Client: The target is the Crinkler effector protein N-terminal domain-containing protein from Agaricales: MKLNCLIEGESDVFVVPVGPEDVVSDLKKSIQSERVLGSLKDIDPHTLALWKPKNLNLIAAKPRNALVEHIGFLGDELSKFADELEAVDSVFSIFSTQPLRDYIHIIVKVPRTSE

The starting minibinder is: SLDRQERRLKKKYNKYSRKGNKQFKIVERLTALIDNSSSKKEKKKLEKEKKKVKKVLAKINKKKFKVIFKLVIVYRAQKREAANN

This is the structural model for those sequences.
């Protein structure tokens, strides 16, 4: 299974492969590894918050400028439109079939460190 | 009142969500038909139809996001009002 991921505030969608035995904490590690040379360089994977849109057709993966507008504006209100995933939950239980590639499946929130 | 504004906006949000989900299920169906087709001609025809449905869905989602943006403003205003009480 492959999941389209986007870090909140960014426009670069990246794809993470998921195996049948993976839990959300495995997914956090894979996400961090995918972006280790970029914005997640010094981030502990376990501090990442992963959010699944309540409706998987909500956020189209294209065009890139729409991603910044749509996700960036939500801020703290993301919980009204998405559910936070629990670290021990099976990813295949959350995504029972391969979701459509045209949409964002996981929104990644990175903890603030400079406040 | 902010609560009344929220209820009206949620009603619009739910309407556009239902309309969007209807088109989304058509996109899912067309995607499965394309993936299972062995005919180049049939795939090309189905891809054209899928593109049309995705355009309709994009228009619905544009309206839905206008409602979402208004809802976020209302939620933030409600939080500010609660903090002042």
């Amino acid at each position: 299974m492959k999941l389209n991921c986007l870090i909140e505030g960014e426009s670069d969608v990246f794809v993470v492969p998921v195996g049948p035995e993976d839990v959300v904490s495995d997914l956090k590690k894979s996400i961090q590894s995918e972006r280790v040379l970029g914005s997640l360089k010094d981030i502990d994977p376990h501090t990442l918050a992963l959010w699944k849109p309540k409706n998987l057709n909500l956020i189209a993966a294209k065009p890139r400028n729409a991603l910044v507008e749509h996700i960036g504006f939500l801020g703290d209100e993301l919980s009204k439109f998405a559910d936070e995933l629990e670290a021990v939950d099976s990813v295949f239980s959350i995504f029972s079939t391969q979701p459509l590639r045209d949409y964002i499946h996981i929104i990644v929130k990175v903890p603030r460190t400079s406040e | 009142s902010l609560d009344r504004q929220e209820r009206r906006l949620k009603k619009k949000y739910n309407k556009y969500s239902r309309k969007g989900n209807k088109q989304f299920k058509i996109v899912e169906r067309l995607t499965a038909l394309i993936d299972n087709s062995s005919s180049k001609k049939e795939k090309k025809k189905l891809e054209k139809e899928k593109k049309k449905v995705k355009k309709v869905l994009a228009k619905i989602n544009k309206k839905k996001f206008k409602v979402i943006f208004k809802l976020v403003i209302v939620y933030r205003a409600q939080k500010r009002e609660a903090a002042n009480n």

Consultant: Every structure here, and every verdict on whether a change helps or hurts binding, is computed rather than measured.

Client: What does K54T/I68L do? Both sit on the binder's second helix, where K54 forms a salt bridge with target D102 and I68 rests against target F81.

Consultant: This variant is expected to be a much weaker binder than the starting design. No reliable pose emerges, so there are no new contacts to read. Threonine gives up the charge pairing and leucine reshapes a hydrophobic contact; either could matter.

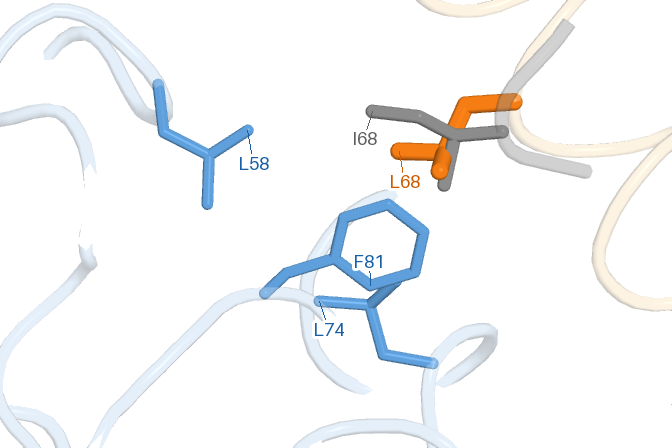
Binder change I68L near target L58, L74 and F81, with the old side chain gray, the new one orange and target residues blue. Here and below, any dashes link polar atoms that lie close in one sampled model; the description keeps to bonds found in a majority of the models.

Client: And F24K/Y75K? On the first helix, F24 contacts target L56, N57, L100 and Y103; on the second, Y75 lies against target E77, K80 and F81.

Consultant: Expect a far weaker binder, with no dependable placement on the target. Two broad aromatic rings become flexible, charged chains, which probably suit these partly hydrophobic surfaces poorly.

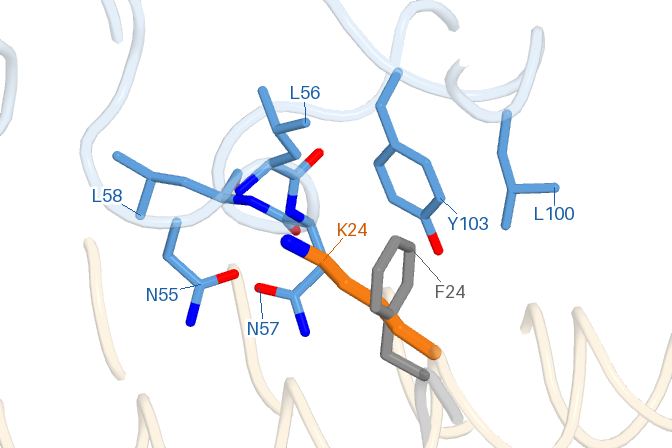
F24K laid onto the earlier design's pose, with target N55, L56, N57, L58, L100 and Y103.

Client: What about Y13M/R76F? Y13, on the first helix, touches target F81, while R76, on the second, hydrogen-bonds to the backbone of target F73 and L74.

Consultant: A much weaker binder is expected, and the pose is uncertain. Methionine removes a ring-to-ring contact, and phenylalanine's side chain cannot donate arginine's hydrogen bonds. The two losses cannot be separated.

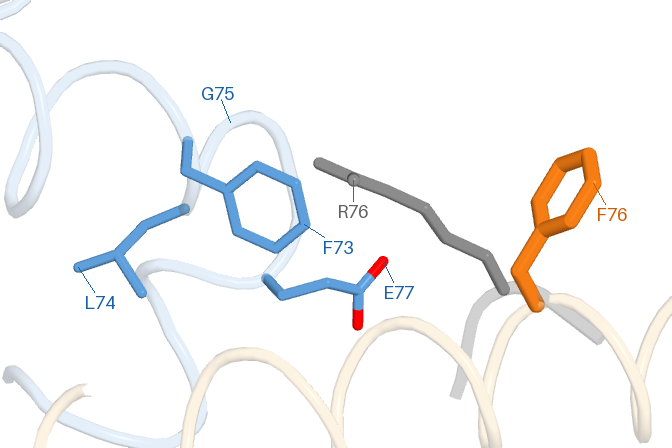
R76F laid onto the earlier design's pose, with target F73, L74, G75 and E77.

Client: How does T31E/R76W fare? First-helix T31 leans on target L100, and R76 has those same backbone bonds.

Consultant: It too is expected to be a far weaker binder, without a trustworthy pose. Glutamate would put charge beside a leucine. With both aromatic replacements faring badly, position 76 may need arginine's reach and hydrogen-bond donors, though neither change comes alone.

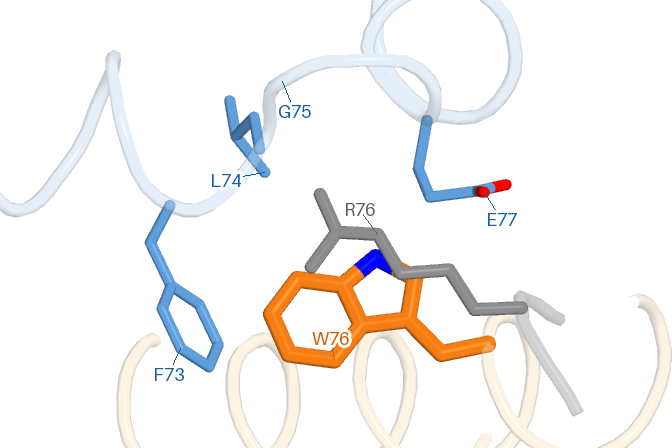
R76W beside target F73, L74, G75 and E77.

Client: What happens with K50R/K64R, on the second helix? K50 has no lasting contact, and K64 lies against target L58.

Consultant: The result is expected to be a stronger binder, and it becomes the parent. R64 keeps L58 and adds a hydrogen bond to target N57, while R50 still makes no stable contact. Binder N21 also bonds to N57, and binder I68 reaches L58. Arginine's extra donors at 64 plausibly help, though that change is not isolated.

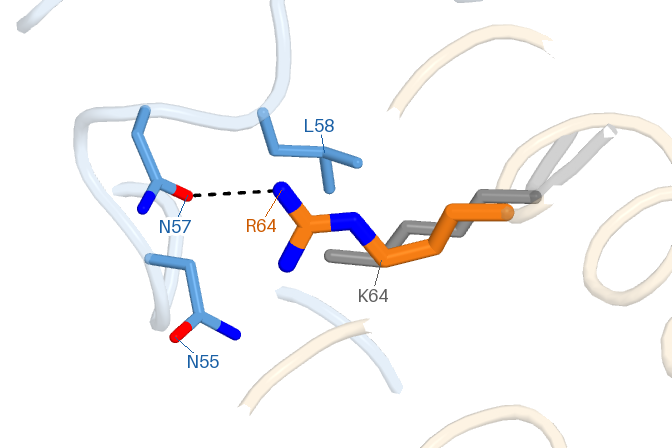
K64R with target N55, N57 and L58.

Client: What of F69L/I73V, also on the second helix? Binder F69 sits against target H70 and F73, and binder I73 only grazes target F73.

Consultant: That pair is expected to be a weaker binder than the parent. Both new residues touch F73, but the H70 contact goes. Binder N21 loses target N57, and binder R64 and I68 lose target L58. Leucine may be too small to span both target rings.

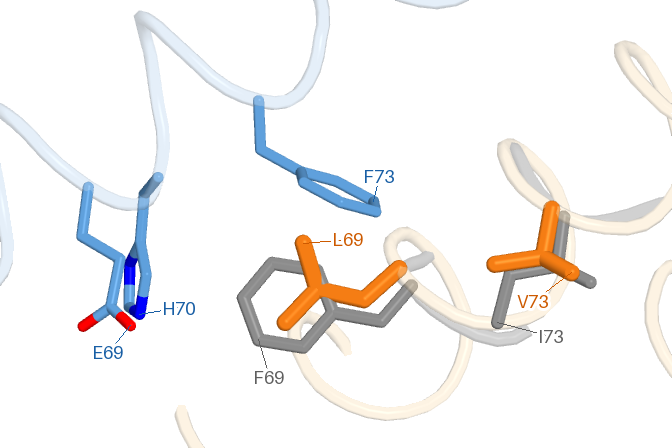
F69L and I73V with target E69, H70 and F73.

Client: Suppose the step is F65Y/F69L. Second-helix F65 touches target L58 and H70, and F69 touches target H70 and F73.

Consultant: Again a weaker binder is expected. Y65 keeps its neighbours and adds hydrogen bonds to the backbone of target L58 and A60, but L69 holds only F73. The shared F69L makes the missing ring a likely cause, and added hydrogen bonds need not mean a better design.

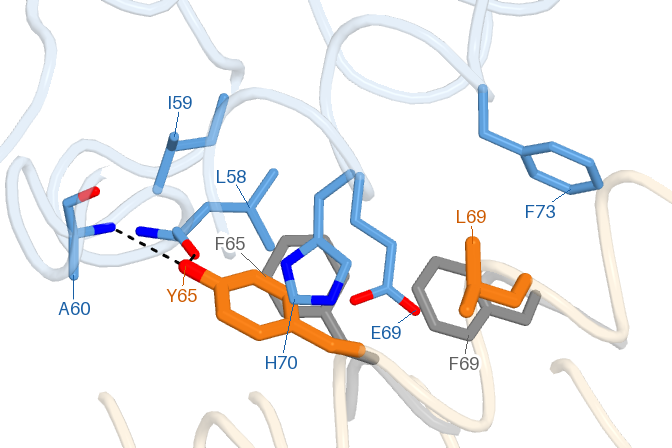
F65Y and F69L with target L58, I59, A60, E69, H70 and F73.

Client: How about V27L/K54H? First-helix V27 contacts target L100, and K54 lies against target D102, forming a salt bridge.

Consultant: This is expected to be a stronger binder, so both changes carry forward. L27 reaches target Y103 as well as L100. H54 stays against D102 without the salt bridge, which binder R50 now supplies. The longer leucine probably fills the hydrophobic patch better, and the bridge apparently need not come from position 54.

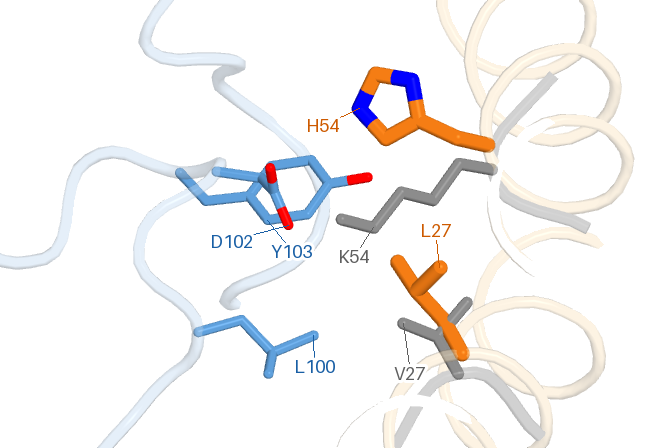
V27L and K54H with target L100, D102 and Y103.

Client: And N21D/F65W? First-helix N21 hydrogen-bonds to target N55 and N57, and F65 rests on target L58 and H70.

Consultant: Together they are expected to make a stronger binder, the new parent. D21 keeps both bonds. W65 retains its neighbours, extends to target L74 and hydrogen-bonds to the L58 backbone. Binder R64 gains a bond to the N57 backbone, and binder I73 settles against target F73. Tryptophan's larger ring and NH donor seem well suited here, though aspartate may contribute.

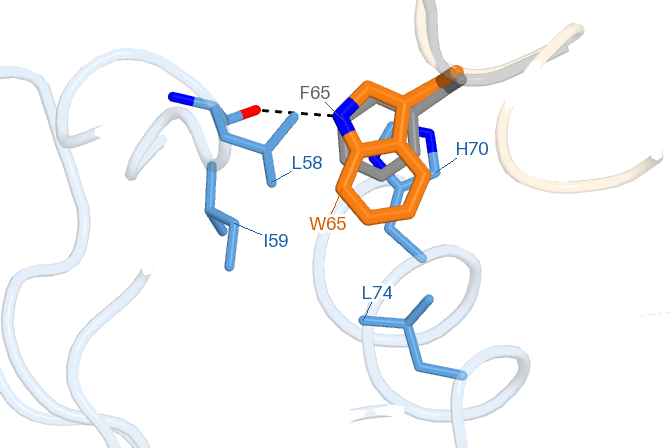
F65W with target L58, I59, H70 and L74.

Client: What does R64Q/Y75R give? R64 bonds to target N57, backbone included, and touches L58; Y75 covers target E77, K80 and F81.

Consultant: A much weaker binder is expected, and the pose shifts. Q64 merely brushes target L56 and N57. R75 pairs with E77 but loses F81 and sits against the like-charged K80. Binder Y13 gains a bond to N57, while binder D21 loses N57 and binder F24 loses N57 and Y103. One salt bridge seemingly cannot replace so much.

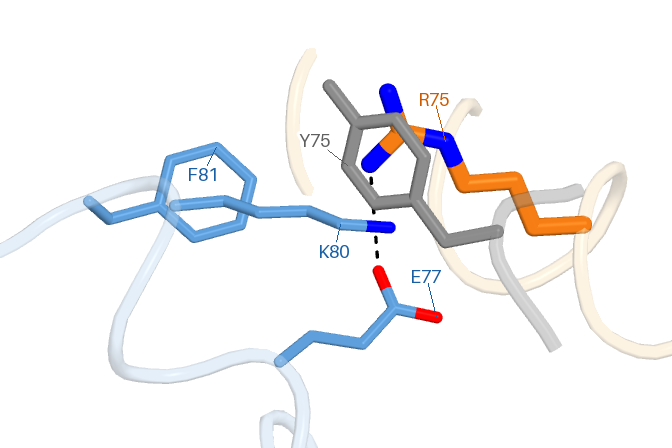
Y75R with target E77, K80 and F81.

Client: What about L57Y/K79E, on the second helix? Binder L57 scarcely reaches target N57 and Y103, and K79 forms a salt bridge with target E77.

Consultant: The variant is expected to be a weaker binder. Y57 contacts both residues and hydrogen-bonds to N57, and binder H54 gains a bond to Y103. However, binder D21, F24 and L27 lose target N55, L56 and L100 respectively. E79 pairs with target K80 but lies near the negative E77. Crowding of the first helix or charge repulsion could be responsible.

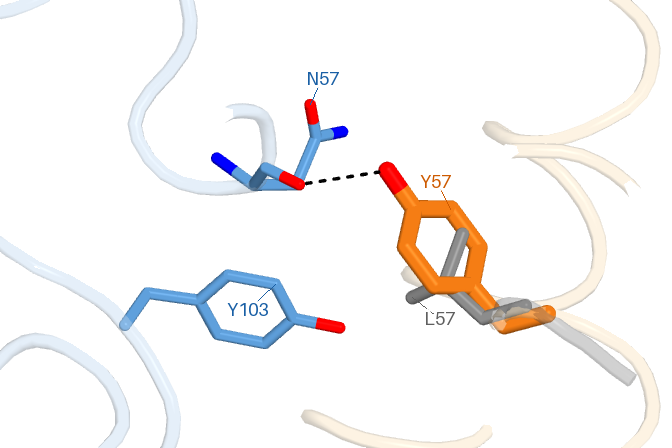
L57Y with target N57 and Y103.

Client: How does F24I/I68F turn out? F24 spans target L56, N57, L100 and Y103, and I68 touches target L58 and F81.

Consultant: It is expected to be a far weaker binder, with no credible pose. Both positions stay hydrophobic, so shape probably matters: isoleucine may cover too little at 24, or phenylalanine may crowd 68.

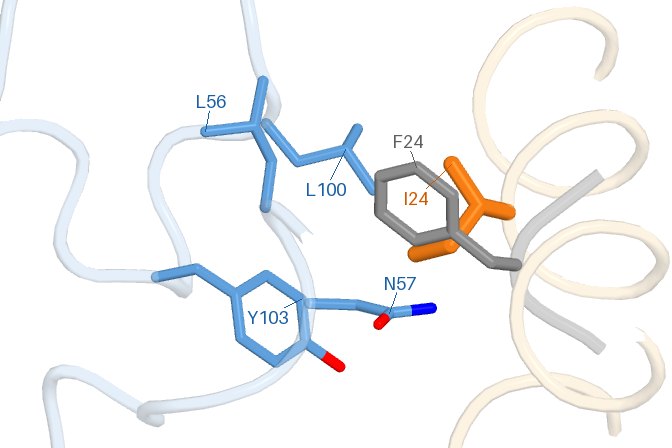
F24I with target L56, N57, L100 and Y103.

Client: And R50K/W65F, restoring two starting residues? R50 pairs with target D102, close to the positive R101. W65 touches target L58, H70 and L74 and bonds to the L58 backbone.

Consultant: The expectation is a weaker binder than the parent. K50 makes no lasting contact, and F65 loses L74 and the hydrogen bond. Binder F69 also loses target E69, and binder I73 loses target F73. This supports arginine and tryptophan as a pair, without showing which matters more.

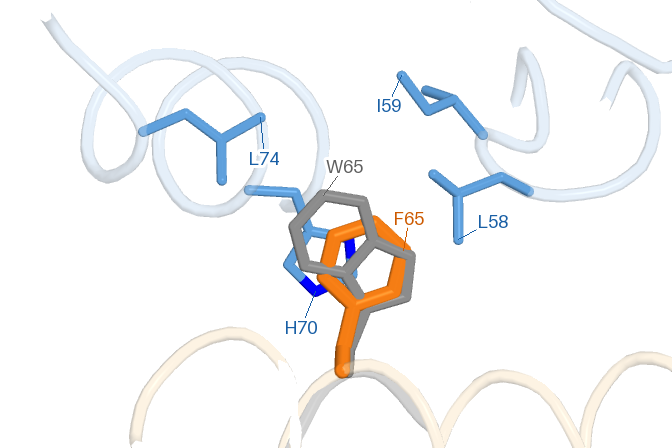
W65F with target L58, I59, H70 and L74.

Client: What happens with G20L/Y75T? First-helix G20 only skims target N57, while Y75 lies across target E77, K80 and F81.

Consultant: This step is expected to give a much weaker binder, in an altered pose. L20 meets target L56, but T75 has no stable partner. Binder F24 gains target L58, and binder L57 gains L100 and Y103; binder Y13 loses F81, and D21 loses both asparagine bonds. Bulk at 20 may displace the helix, and threonine is probably too short to replace tyrosine.

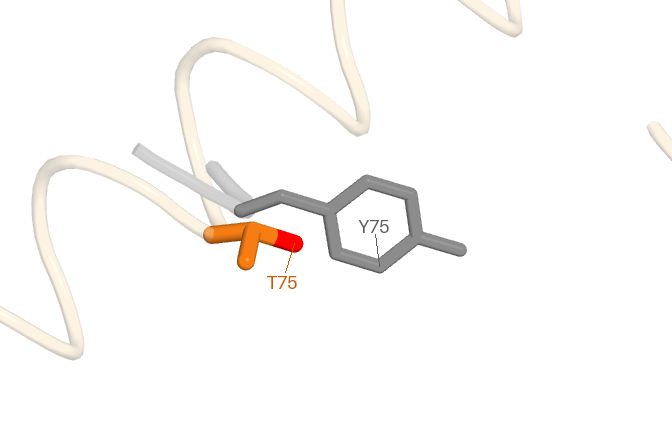
Y75T with the old binder laid onto the new pose, and no target residue near enough to be drawn.

Client: What of D21K/F69H? D21 bonds to target N55 and N57, and F69 lies against target E69, H70 and F73.

Consultant: A far weaker binder is expected. K21 finds no lasting partner, and H69 keeps only F73. Binder R64 loses its N57 backbone bond, though binder W65 gains target I59 and binder V72 gains F81. Lysine cannot accept hydrogen bonds as aspartate and asparagine can, and histidine, like leucine, seems to cover too little.

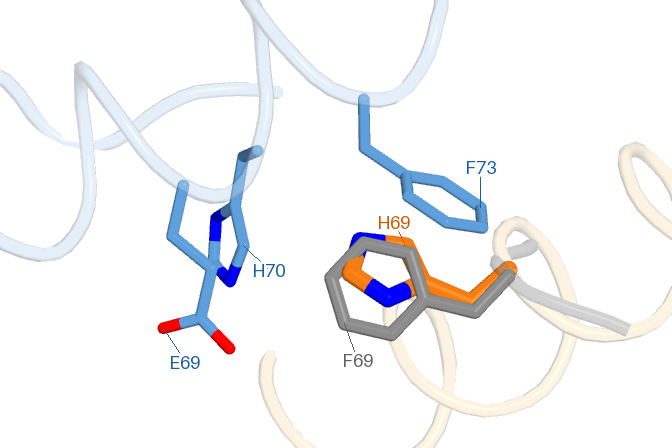
F69H with target E69, H70 and F73.

Client: How about I68L/V72N? I68 touches target L58 and F81, and second-helix V72 touches target F73 and E77.

Consultant: Those changes are expected to yield a weaker binder. L68 keeps both partners, while N72 trades its packing for a hydrogen bond to the F73 backbone. Binder L27 loses target Y103, binder N61 its bond to the N57 backbone, and binder I73 target F73. A polar group at 72 seems the likelier problem, although I68L appears in an earlier weakened variant too.

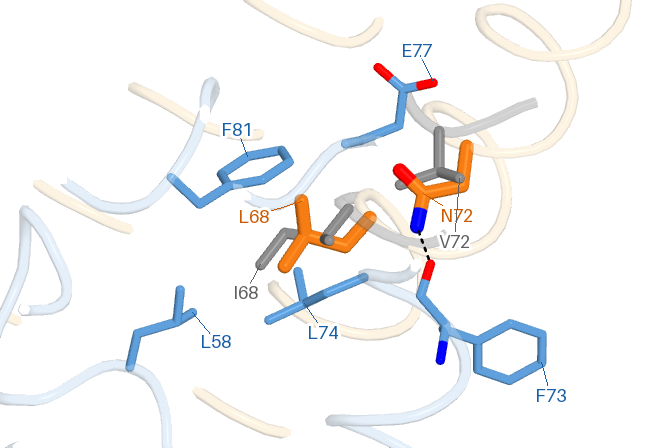
V72N and I68L with target L58, F73, L74, E77 and F81.

Client: And E47Q/N61F, on the second helix? E47 has no regular contact, and N61 hydrogen-bonds to the backbone of target N57 and L58.

Consultant: This one is expected to be a much weaker binder. Q47 remains unengaged, and F61 rests on target L58 and Y103 without those bonds. Binder W65 gains target I59, but binder D21 loses both asparagine bonds and R64 its N57 backbone bond. The ring probably disrupts the polar network along this loop.

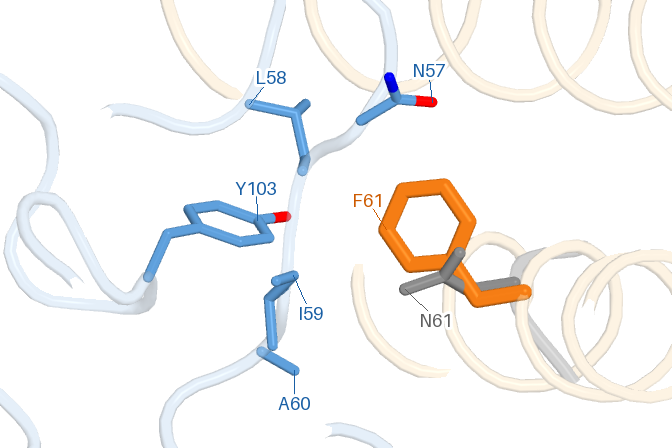
N61F with target N57, L58, I59, A60 and Y103.

Client: Which design comes out best overall?

Consultant: The one carrying N21D/V27L/K50R/K54H/K64R/F65W. It is expected to be a much stronger binder than the start, and its interface is confidently predicted.

Its sequence is: SLDRQERRLKKKYNKYSRKGDKQFKILERLTALIDNSSSKKEKKKLEKERKKVHKVLAKINKKRWKVIFKLVIVYRAQKREAANN

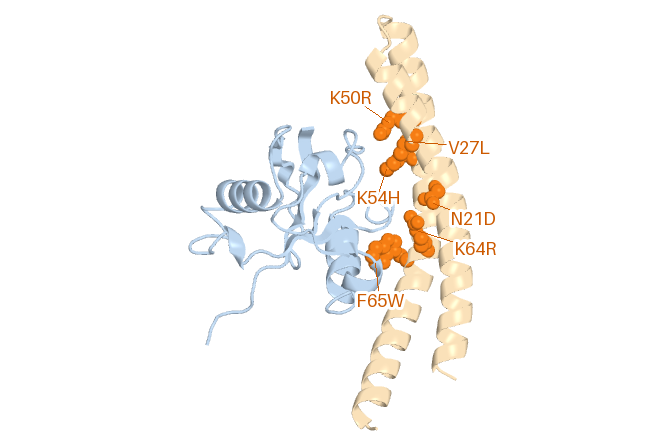
The whole final complex, with the target pale blue, the binder pale orange and side chains that differ from the start as orange spheres.

Client: What does this target want from a binder?

Consultant: Since the changes come in pairs, single-position preferences are inferences. The predictions favor hydrogen-bonding side chains along the target's N55 to L58 loop: an acceptor at binder 21, asparagine at 61 and arginine at 64. Around target L100 and Y103, they favor an aromatic ring at binder 24 and leucine at 27, with R50 pairing with target D102.

Across target L58, H70, F73, L74 and F81, they favor the binder's large rings W65, F69 and Y75, with compact hydrophobic I68 and V72. Binder R76 supplies bonds to the target backbone, and K79 complements target E77.

They disfavor shrinking or charging the rings at binder 24, 69 and 75, putting aromatics at 61 or 76, adding bulk at 20, and gaining a polar contact at the cost of established packing.